# Mutating a nanobody against UPF0235 protein B7Y25_06790

Target, UPF0235 protein B7Y25_06790 from Pseudomonadota (possibly one domain of it): MTASFSSLFKKTTKGVTLRLKVSPRSRVSKITAIQDDEAPSTLDLFQEKILKVSLKEPPEKGRANAALLKLLSRTWKIPKTDLHLLTGETSSLKVLLIKGDPEDLQKTLEKWLAETSL

Starting binder, a 117-residue nanobody: QVQLQESGGGLVQAGGSLRLSCAASGSSDLIDYSGWYRQAPGKQRELVAVINQYGTKYADSVKGRFTISRDNAKNTVYLQMDSLRPEDTAVYYCNARLEFSSFHRYWGQGTQVTVSS

Predicted structure:
């Protein structure tokens, strides 16, 4: 069973958000998994997911964050200037905003979900 | 900083109705995901109902009697409780996660609902 758009992404008035877990200083830079939220599932009737990403770059001086945005920009074919870290700039747990029309973004991200092997 | 305030609890006869409210304050971020939970004396806290932007879900014991809803303008989540039974007696807690803020879930202080037979 593949992850649905609504399990990983949330539409907002500014675009689409998702939650990320980032591992810097890894052997490869890639999206590694779409995984169940680590919070105890006593509350989770909606099967919410988190996107896991590994990056080769170290976290210092924002290098991992810059690499993260570059990787996601290439993956989704969305300009880096439309990708904003809202929270977690110094944390492995991050909230990303993808700016744009939420309905257009949904079509793009659904296409990516259908094509990805995660 | 962020606070959830429950209200609307009280004493009601079996078959009656109550509406609980849970208002978020201390942030301009909207509620992303919210739920109502209840805990009767000597029992574990149990899920009653949850809501997000895509839908609602209910515990089997309350389906058809309770309705969860939200009003984004007031940043408030509601639980309409109809056809109340004595076994619905509990402290009711709301829980919420806000858009854009973090991975944290916030809890209200609880509001007592007592259903007399």
């Amino acid at each position: 069973m593949t992850a649905s758009f609504s399990s990983l992404f949330k539409k907002t008035t500014k675009g689409v958000t998702l939650r990320l877990k980032v591992s810097p200083r890894s052997r490869v830079s890639k999206i590694t998994a779409i995984q169940d939220d680590e919070a105890p599932s006593t509350l989770d009737l909606f099967q919410e997911k988190i996107l896991k990403v590994s990056l080769k770059e170290p976290p210092e001086k924002g290098r991992a964050n810059a690499a993260l945005l570059k990787l996601l920009s290439r993956t989704w074919k969305i300009p880096k200037t439309d990708l904003h870290l809202l929270t977690g700039e110094t944390s492995s747990l991050k909230v990303l905003l993808i700016k744009g029309d939420p309905e257009d973004l949904q079509k793009t991200l659904e296409k990516w979900l259908a094509e990805t092997s995660l | 900083q962020v606070q959830l305030q429950e209200s609307g609890g009280g004493l009601v006869q079996a078959g009656g109705s109550l509406r609980l409210s849970c208002a978020a304050s201390g942030s301009s971020d909207l509620i992303d995901y919210s739920g109502w939970y209840r805990q009767a004396p000597g029992k574990q806290r149990e899920l009653v109902a949850v809501i997000n932007q895509y839908g609602t879900k209910y515990a089997d014991s309350v389906k058809g009697r309770f309705t969860i809803s939200r009003d984004n303008a007031k940043n408030t989540v509601y639980l309409q409780m109809d056809s109340l039974r004595p076994e619905d007696t509990a402290v009711y807690y709301c829980n919420a996660r806000l858009e854009f803020s973090s991975f944290h879930r916030y809890w209200g202080q609880g509001t007592q609902v007592t259903v007399s037979s």

The site spanned a strand surface of the target, including T17, R19, L86, L93 and V95, and neighbouring loops, chiefly K10 to K14 and S41 to E48. The nanobody's CDR3 reached the strands, while CDR1, CDR2 and part of the framework met the loops. Numbering runs sequentially along each chain, without an antibody scheme.

Binding was never measured; every structure and outcome here came from a structure prediction model. A script chose the mutations, and each mutant was built on the running best and compared with it.

## S to L at position 102

The S to L mutant at position 102, in CDR3, gained a great deal of predicted affinity. Serine had only grazed the target's T87, whereas leucine lay against L18, R19 and V95. Elsewhere, the binder's F100 reached target K14, its R105 formed a salt bridge with D44, and its D32 came near the similarly charged E48. Leucine probably helped by covering nonpolar strand surface that a small polar side chain could not. This mutant became the running best.

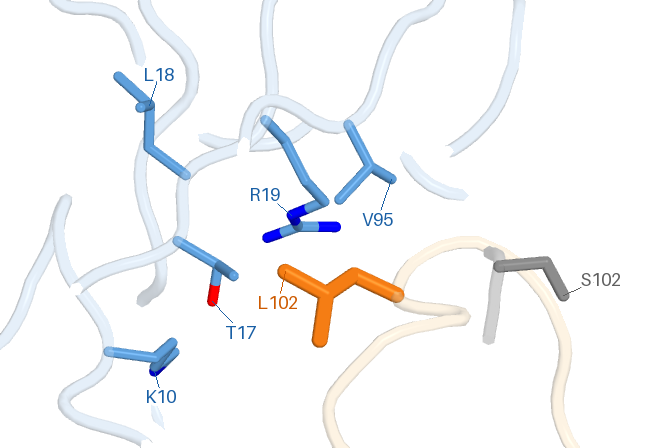
S to L at position 102 near target L18, R19 and V95, with the old binder laid onto the new pose, the old side chain gray, the new one orange and target residues blue. Here and below, any dashes link polar atoms that lie close in one sampled model; only those that persist from model to model count as bonds in the text.

## Y to G at position 33

Changing Y to G at position 33, in CDR1, appeared inconsequential for predicted binding. Tyrosine had hydrogen-bonded to the target's D44 and rested against D44 and F46. Glycine merely brushed L43, and the binder's Y37 lost its own contact with that residue. Removing a whole ring at no clear cost suggested that it contributed little on balance. The running best was unchanged.

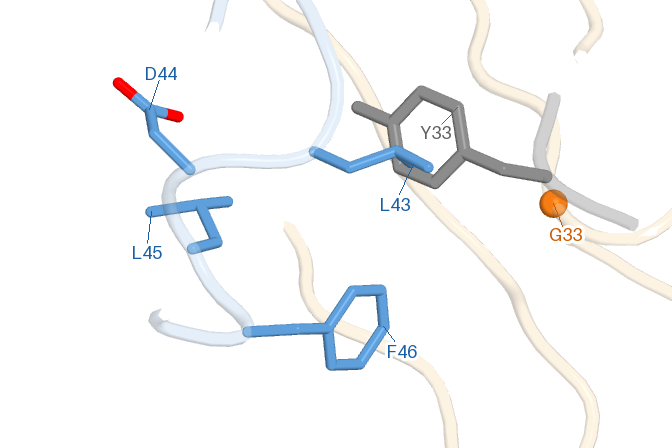
Y to G at position 33, beside target L43, D44 and F46.

## F to H at position 103

The F to H mutant at position 103, in CDR3, was predicted to bind far less strongly than the running best. Phenylalanine had nestled among the target's R19, I50, L93, K94 and V95; histidine kept only a faint contact with R19. The binder's L102 also rearranged, gaining L93 and trading its packing against R19 for a backbone hydrogen bond. A smaller, more polar ring seemed a poor match for this patch of aliphatic carbon. F103 stayed.

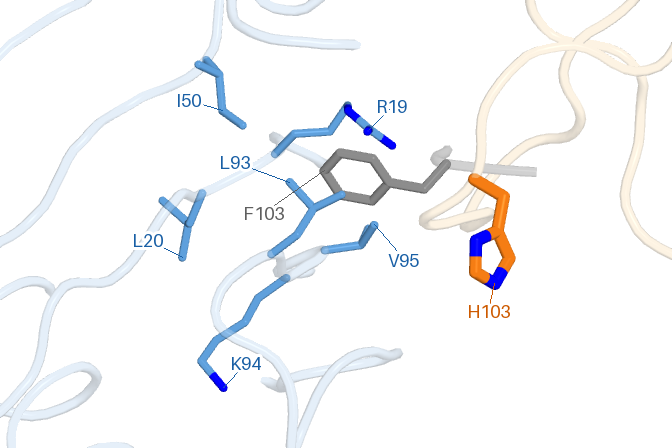
F to H at position 103, among target R19, I50, L93, K94 and V95.

## Y to V at position 33 and Y to D at position 54

The mutant combining Y to V at position 33 with Y to D at position 54 kept its predicted affinity. Valine retained the target's F46 but not D44. In CDR2, Y54 had leaned on target S6 and hydrogen-bonded to the F9 backbone, while aspartate hydrogen-bonded to S6 instead. The binder's E99 also gained a bond to the target's T13 backbone. The mutations may each have been neutral or may have offset one another, and neither was kept.

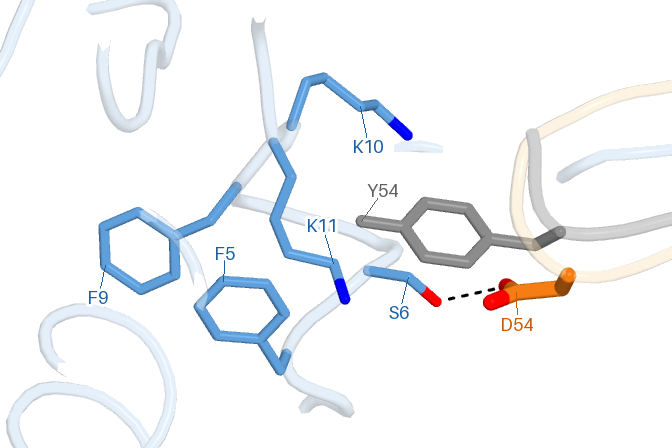
Y to D at position 54, near target S6, F9 and K10.

## D to E at position 32

Changing D to E at position 32, in CDR1, appeared to make no real difference to modelled binding. The longer side chain reached the target's K10 but, like aspartate, sat near the negative E48. Since the charge was conserved, any repulsion presumably persisted. D32 was retained.

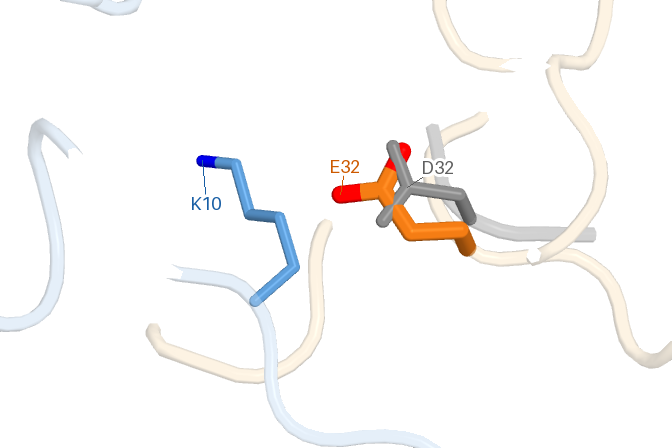
D to E at position 32, next to target K10.

## D to N at position 32 and Y to D at position 33

With D to N at position 32 and Y to D at position 33, the nanobody was predicted to bind about as strongly as the running best. Asparagine only skimmed the target's K10, and D33 gave up tyrosine's contacts with D44 and F46. The salt bridge from binder R105 to target D44 also disappeared. In effect, the negative charge near E48 moved along by one residue, which may explain the even result. The pair was not adopted.

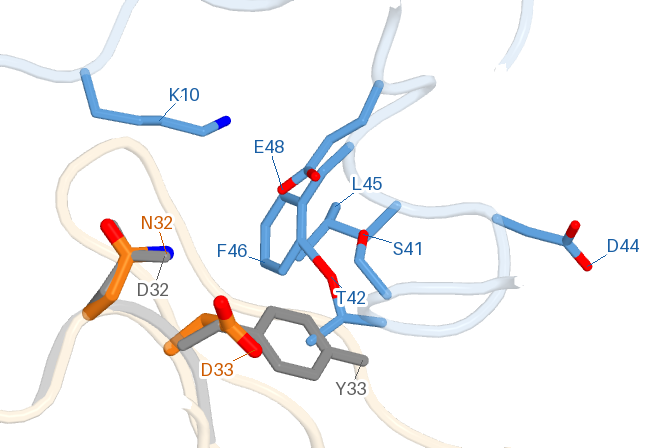
D to N at position 32 and Y to D at position 33, near target K10, D44, F46 and E48.

## N to F at position 52

The N to F mutant at position 52, in CDR2, lost much of its predicted affinity. Both side chains touched the target's F46, so the ring found no new partner. Meanwhile, the binder's V50 lost F46, Y54 lost its bond to the F9 backbone, and F103 lost I50. The extra bulk probably pushed other parts of the interface apart. N52 stayed.

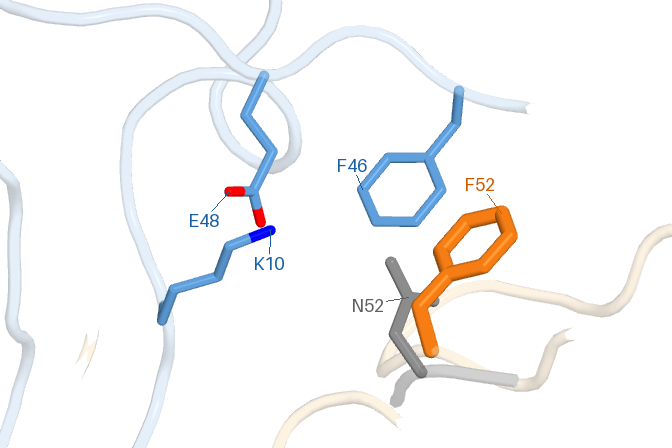
N to F at position 52, beside target F46.

## L to R at position 102

Changing L to R at position 102 appeared severely detrimental to predicted binding. Arginine still met the target's R19 and V95, and exchanged L18 for K10. However, it brought a positive charge close to R19, with lysine also alongside. Repulsion and the cost of partly burying a charge were the likely penalties. L102 was retained.

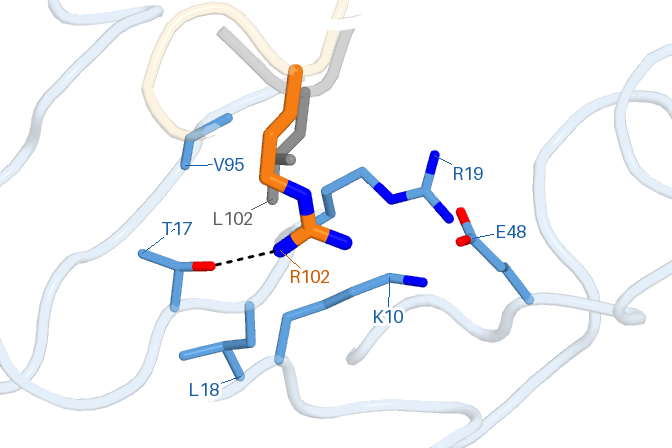
L to R at position 102, near target K10, R19 and V95.

## Y to P at position 54 and L to M at position 102

The mutant carrying Y to P at position 54 and L to M at position 102 was expected to bind far more weakly than the running best. The model could not place it reliably, leaving no new contacts to compare with those of Y54 at the target's S6 and F9 or L102 at the strands. Proline might have distorted CDR2, and methionine might have fitted less well, but their effects could not be separated. Both were discarded.

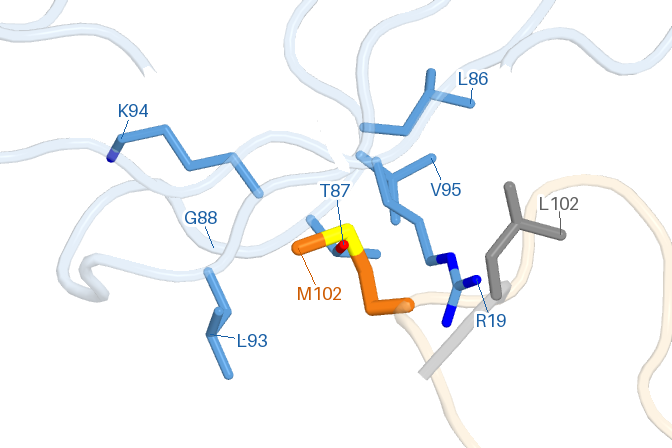
L to M at position 102 near target R19, L93 and V95, with the mutant laid onto the earlier design's pose.

## E to R at position 99

The E to R mutant at position 99, in CDR3, suffered a large loss of predicted affinity. Glutamate had rested against the target's T12, but the arginine mutant had no trustworthy bound arrangement. Contacts therefore could not explain the loss, although a positive charge might be unwelcome beside a loop bearing K10, K11 and K14. E99 stayed.

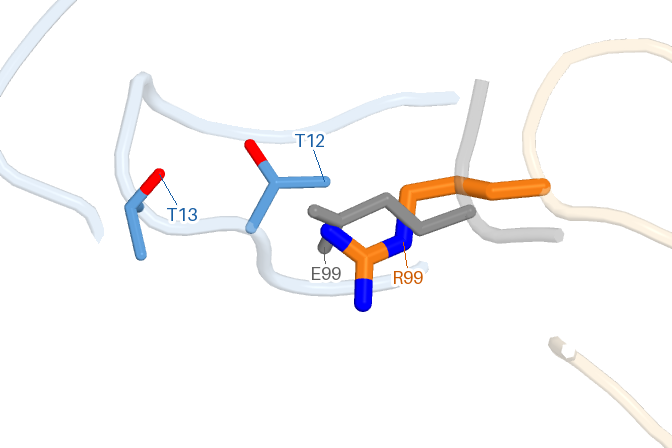
E to R at position 99, by target T12 and T13.

## Y to D at position 33 and F to Y at position 100

Together, Y to D at position 33 and F to Y at position 100 appeared beneficial to predicted binding. In CDR3, tyrosine preserved phenylalanine's contacts with the target's T12, K14, T17 and L86, and added hydrogen bonds to T12 and the K14 backbone. D33 left D44 and F46 for L43, though it sat near the negative E48. The binder's D32 gained a salt bridge with target K10, while R105 lost its bridge with D44.

The tyrosine hydroxyl offered a plausible explanation, since it could bond to the loop without sacrificing ring packing, but neither mutation was tested alone. Both were carried into the new running best.

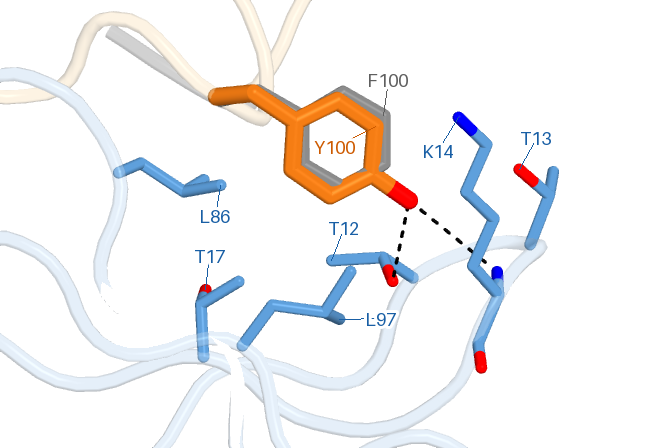
F to Y at position 100, among target T12, K14, T17 and L86.

## Y to D at position 100

The Y to D mutant at position 100 seemed, in the model, to bind less strongly than the running best. Aspartate touched only the target's L86, losing the hydrogen bonds and the packing against T12, K14 and T17. It was probably too short to span the space between strand and loop. Y100 was retained.

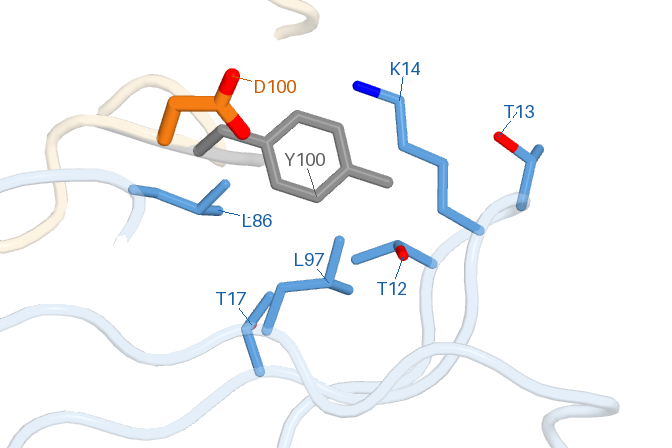
Y to D at position 100, near target T12, K14, T17 and L86.

## N to L at position 52 and L to V at position 102

The mutant with N to L at position 52 and L to V at position 102 lost predicted affinity. L52 kept the target's F46 and added L43, but the binder's K57 lost its bond to the L45 backbone. In the running best, L102 lay against target K10, R19 and V95, with its backbone bonded to S41. The shorter valine kept only R19 and that bond. New hydrogen bonds from binder E99 to target T13 evidently did not compensate. Either mutation could have been responsible, and neither was kept.

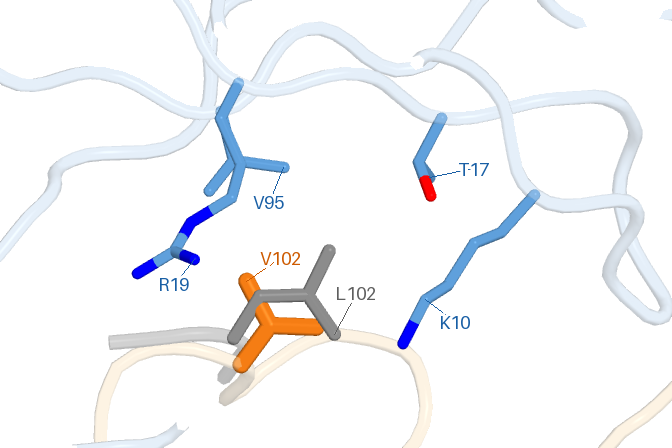
L to V at position 102, near target K10, R19 and V95.

## Y to D at position 54

Changing Y to D at position 54, this time alone, appeared to benefit predicted binding. A hydrogen bond to the target's S6 again replaced tyrosine's packing there and its bond to the F9 backbone. The binder's N52 gained target L43, and E99 bonded to the T13 backbone. A compact hydrogen-bond acceptor may have let the loops settle more closely. The earlier neutral result had involved V33 and F100, so the benefit possibly depended on context. This mutant became the running best.

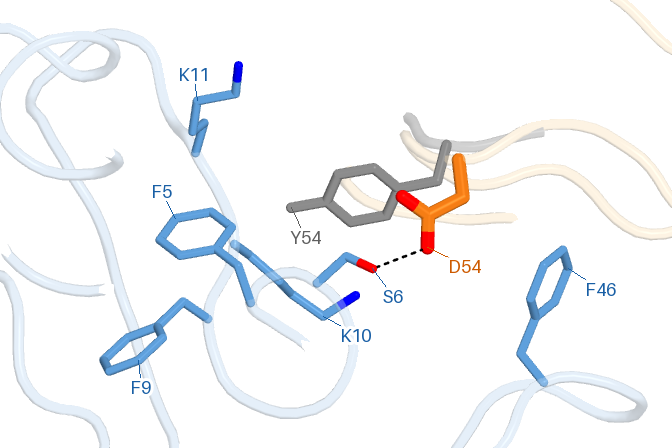
Y to D at position 54, near target S6, F9 and K10.

## G to K at position 55 and R to K at position 97

With G to K at position 55 and R to K at position 97, the nanobody was predicted to bind far less strongly than the running best. In CDR2, K55 pressed against the target's F46, which glycine had scarcely reached. In CDR3, R97 had formed a salt bridge with target E48 and both touched S41 and bonded to its backbone; K97 found no stable partner. The binder moved on the target, losing its contacts from Y37 to D44, N52 to L43 and K57 to the L45 backbone. Added bulk at 55, loss of arginine's guanidinium group, or both could have caused this. The pair was discarded.

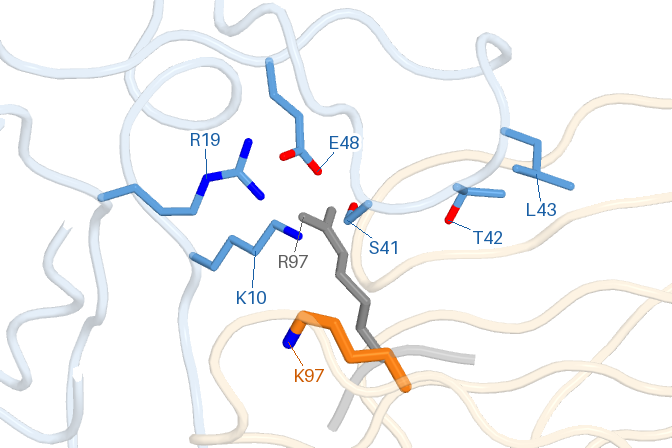
R to K at position 97, near target S41 and E48.

## D to G at position 54 and Y to F at position 100

The mutant pairing D to G at position 54 with Y to F at position 100 lost affinity heavily in the prediction. Glycine gave up the bond to the target's S6. Phenylalanine kept most of the ring packing but lost L97 and the bonds to T12 and K14. The binder's N52 and R97 also let go of target L43 and S41, respectively. The result suggested that these polar links mattered, without showing which mattered more. D54 and Y100 stayed.

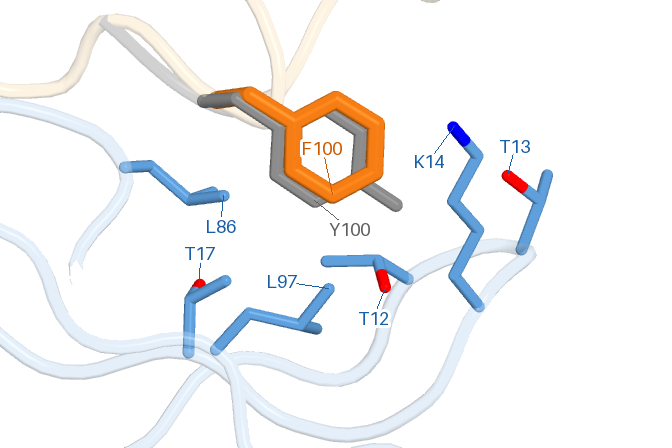
Y to F at position 100, among target T12, K14, T17, L86 and L97.

## L to M at position 102

On its own, L to M at position 102 appeared detrimental to modelled binding. Methionine still touched the target's K10 and R19, but lost V95 and the backbone bond to S41. Being hydrophobic was apparently not enough, and leucine's branched shape probably fitted better. L102 was retained.

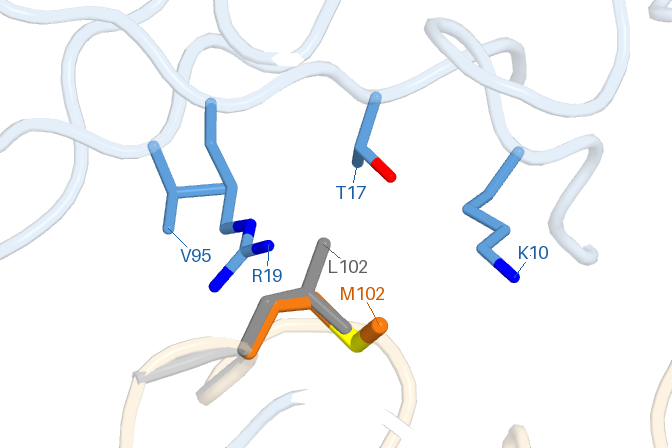
L to M at position 102, near target K10, R19 and V95.

## R to N at position 97

The R to N mutant at position 97 was predicted to bind much less strongly than the running best. Asparagine hardly reached the target's S41 and lost both the bond to its backbone and the E48 salt bridge. Those links apparently outweighed any repulsion arginine felt from target K10 and R19, and added packing of binder Y37 against D44 did not make up for them. R97 stayed.

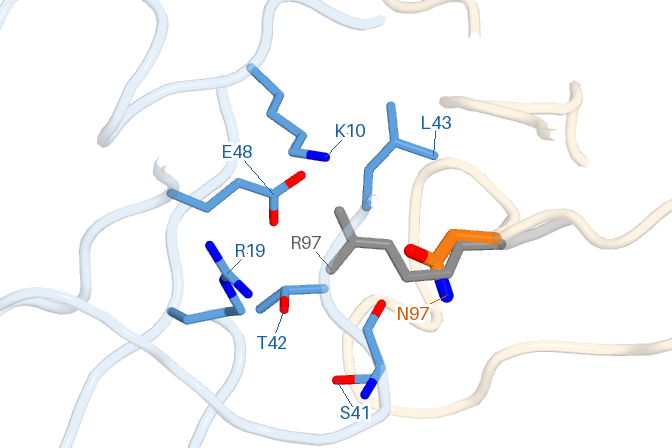
R to N at position 97, near target K10, R19, S41 and E48.

## The final design

The overall best carried Y to D at position 33, Y to D at position 54, F to Y at position 100 and S to L at position 102. It was predicted to bind far better than the starting nanobody, with a confidently modelled interface.

Final sequence: QVQLQESGGGLVQAGGSLRLSCAASGSSDLIDDSGWYRQAPGKQRELVAVINQDGTKYADSVKGRFTISRDNAKNTVYLQMDSLRPEDTAVYYCNARLEYSLFHRYWGQGTQVTVSS

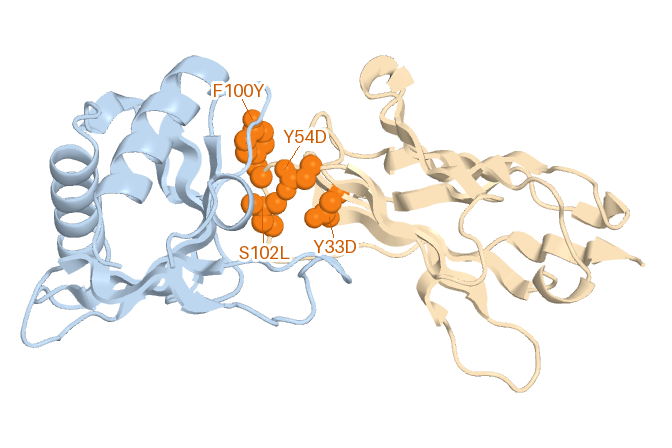
The whole final complex, with the target pale blue, the binder pale orange and the side chains that differ from the start as orange spheres.

## What this target wants from a binder

The predictions favored a CDR3 that covered the target's strands with well-fitted hydrophobic side chains: leucine at 102 against R19 and V95, and phenylalanine at 103 against I50, L93 and V95. They also favored arginine at 97, reaching S41 and E48, and glutamate at 99 beside the lysine-rich loop. Tyrosine at 100 combined packing with hydrogen bonds to T12 and K14, although its advantage over phenylalanine was never isolated.

Around CDR2, the predictions favored a compact asparagine at 52 beside the target's F46 and, in the later background, aspartate at 54 bonding to S6. The binder's L47, V50 and K57 met the target's L43 to F46 stretch but were not varied. Positions 32 and 33 were tolerant, with aspartates at both forming salt bridges to target K10 in the final model.

The changes to avoid, on these predictions, were arginine at 99 or 102, serine or methionine at 102, histidine at 103, a bulky ring at 52, and short polar replacements at 97 or 100.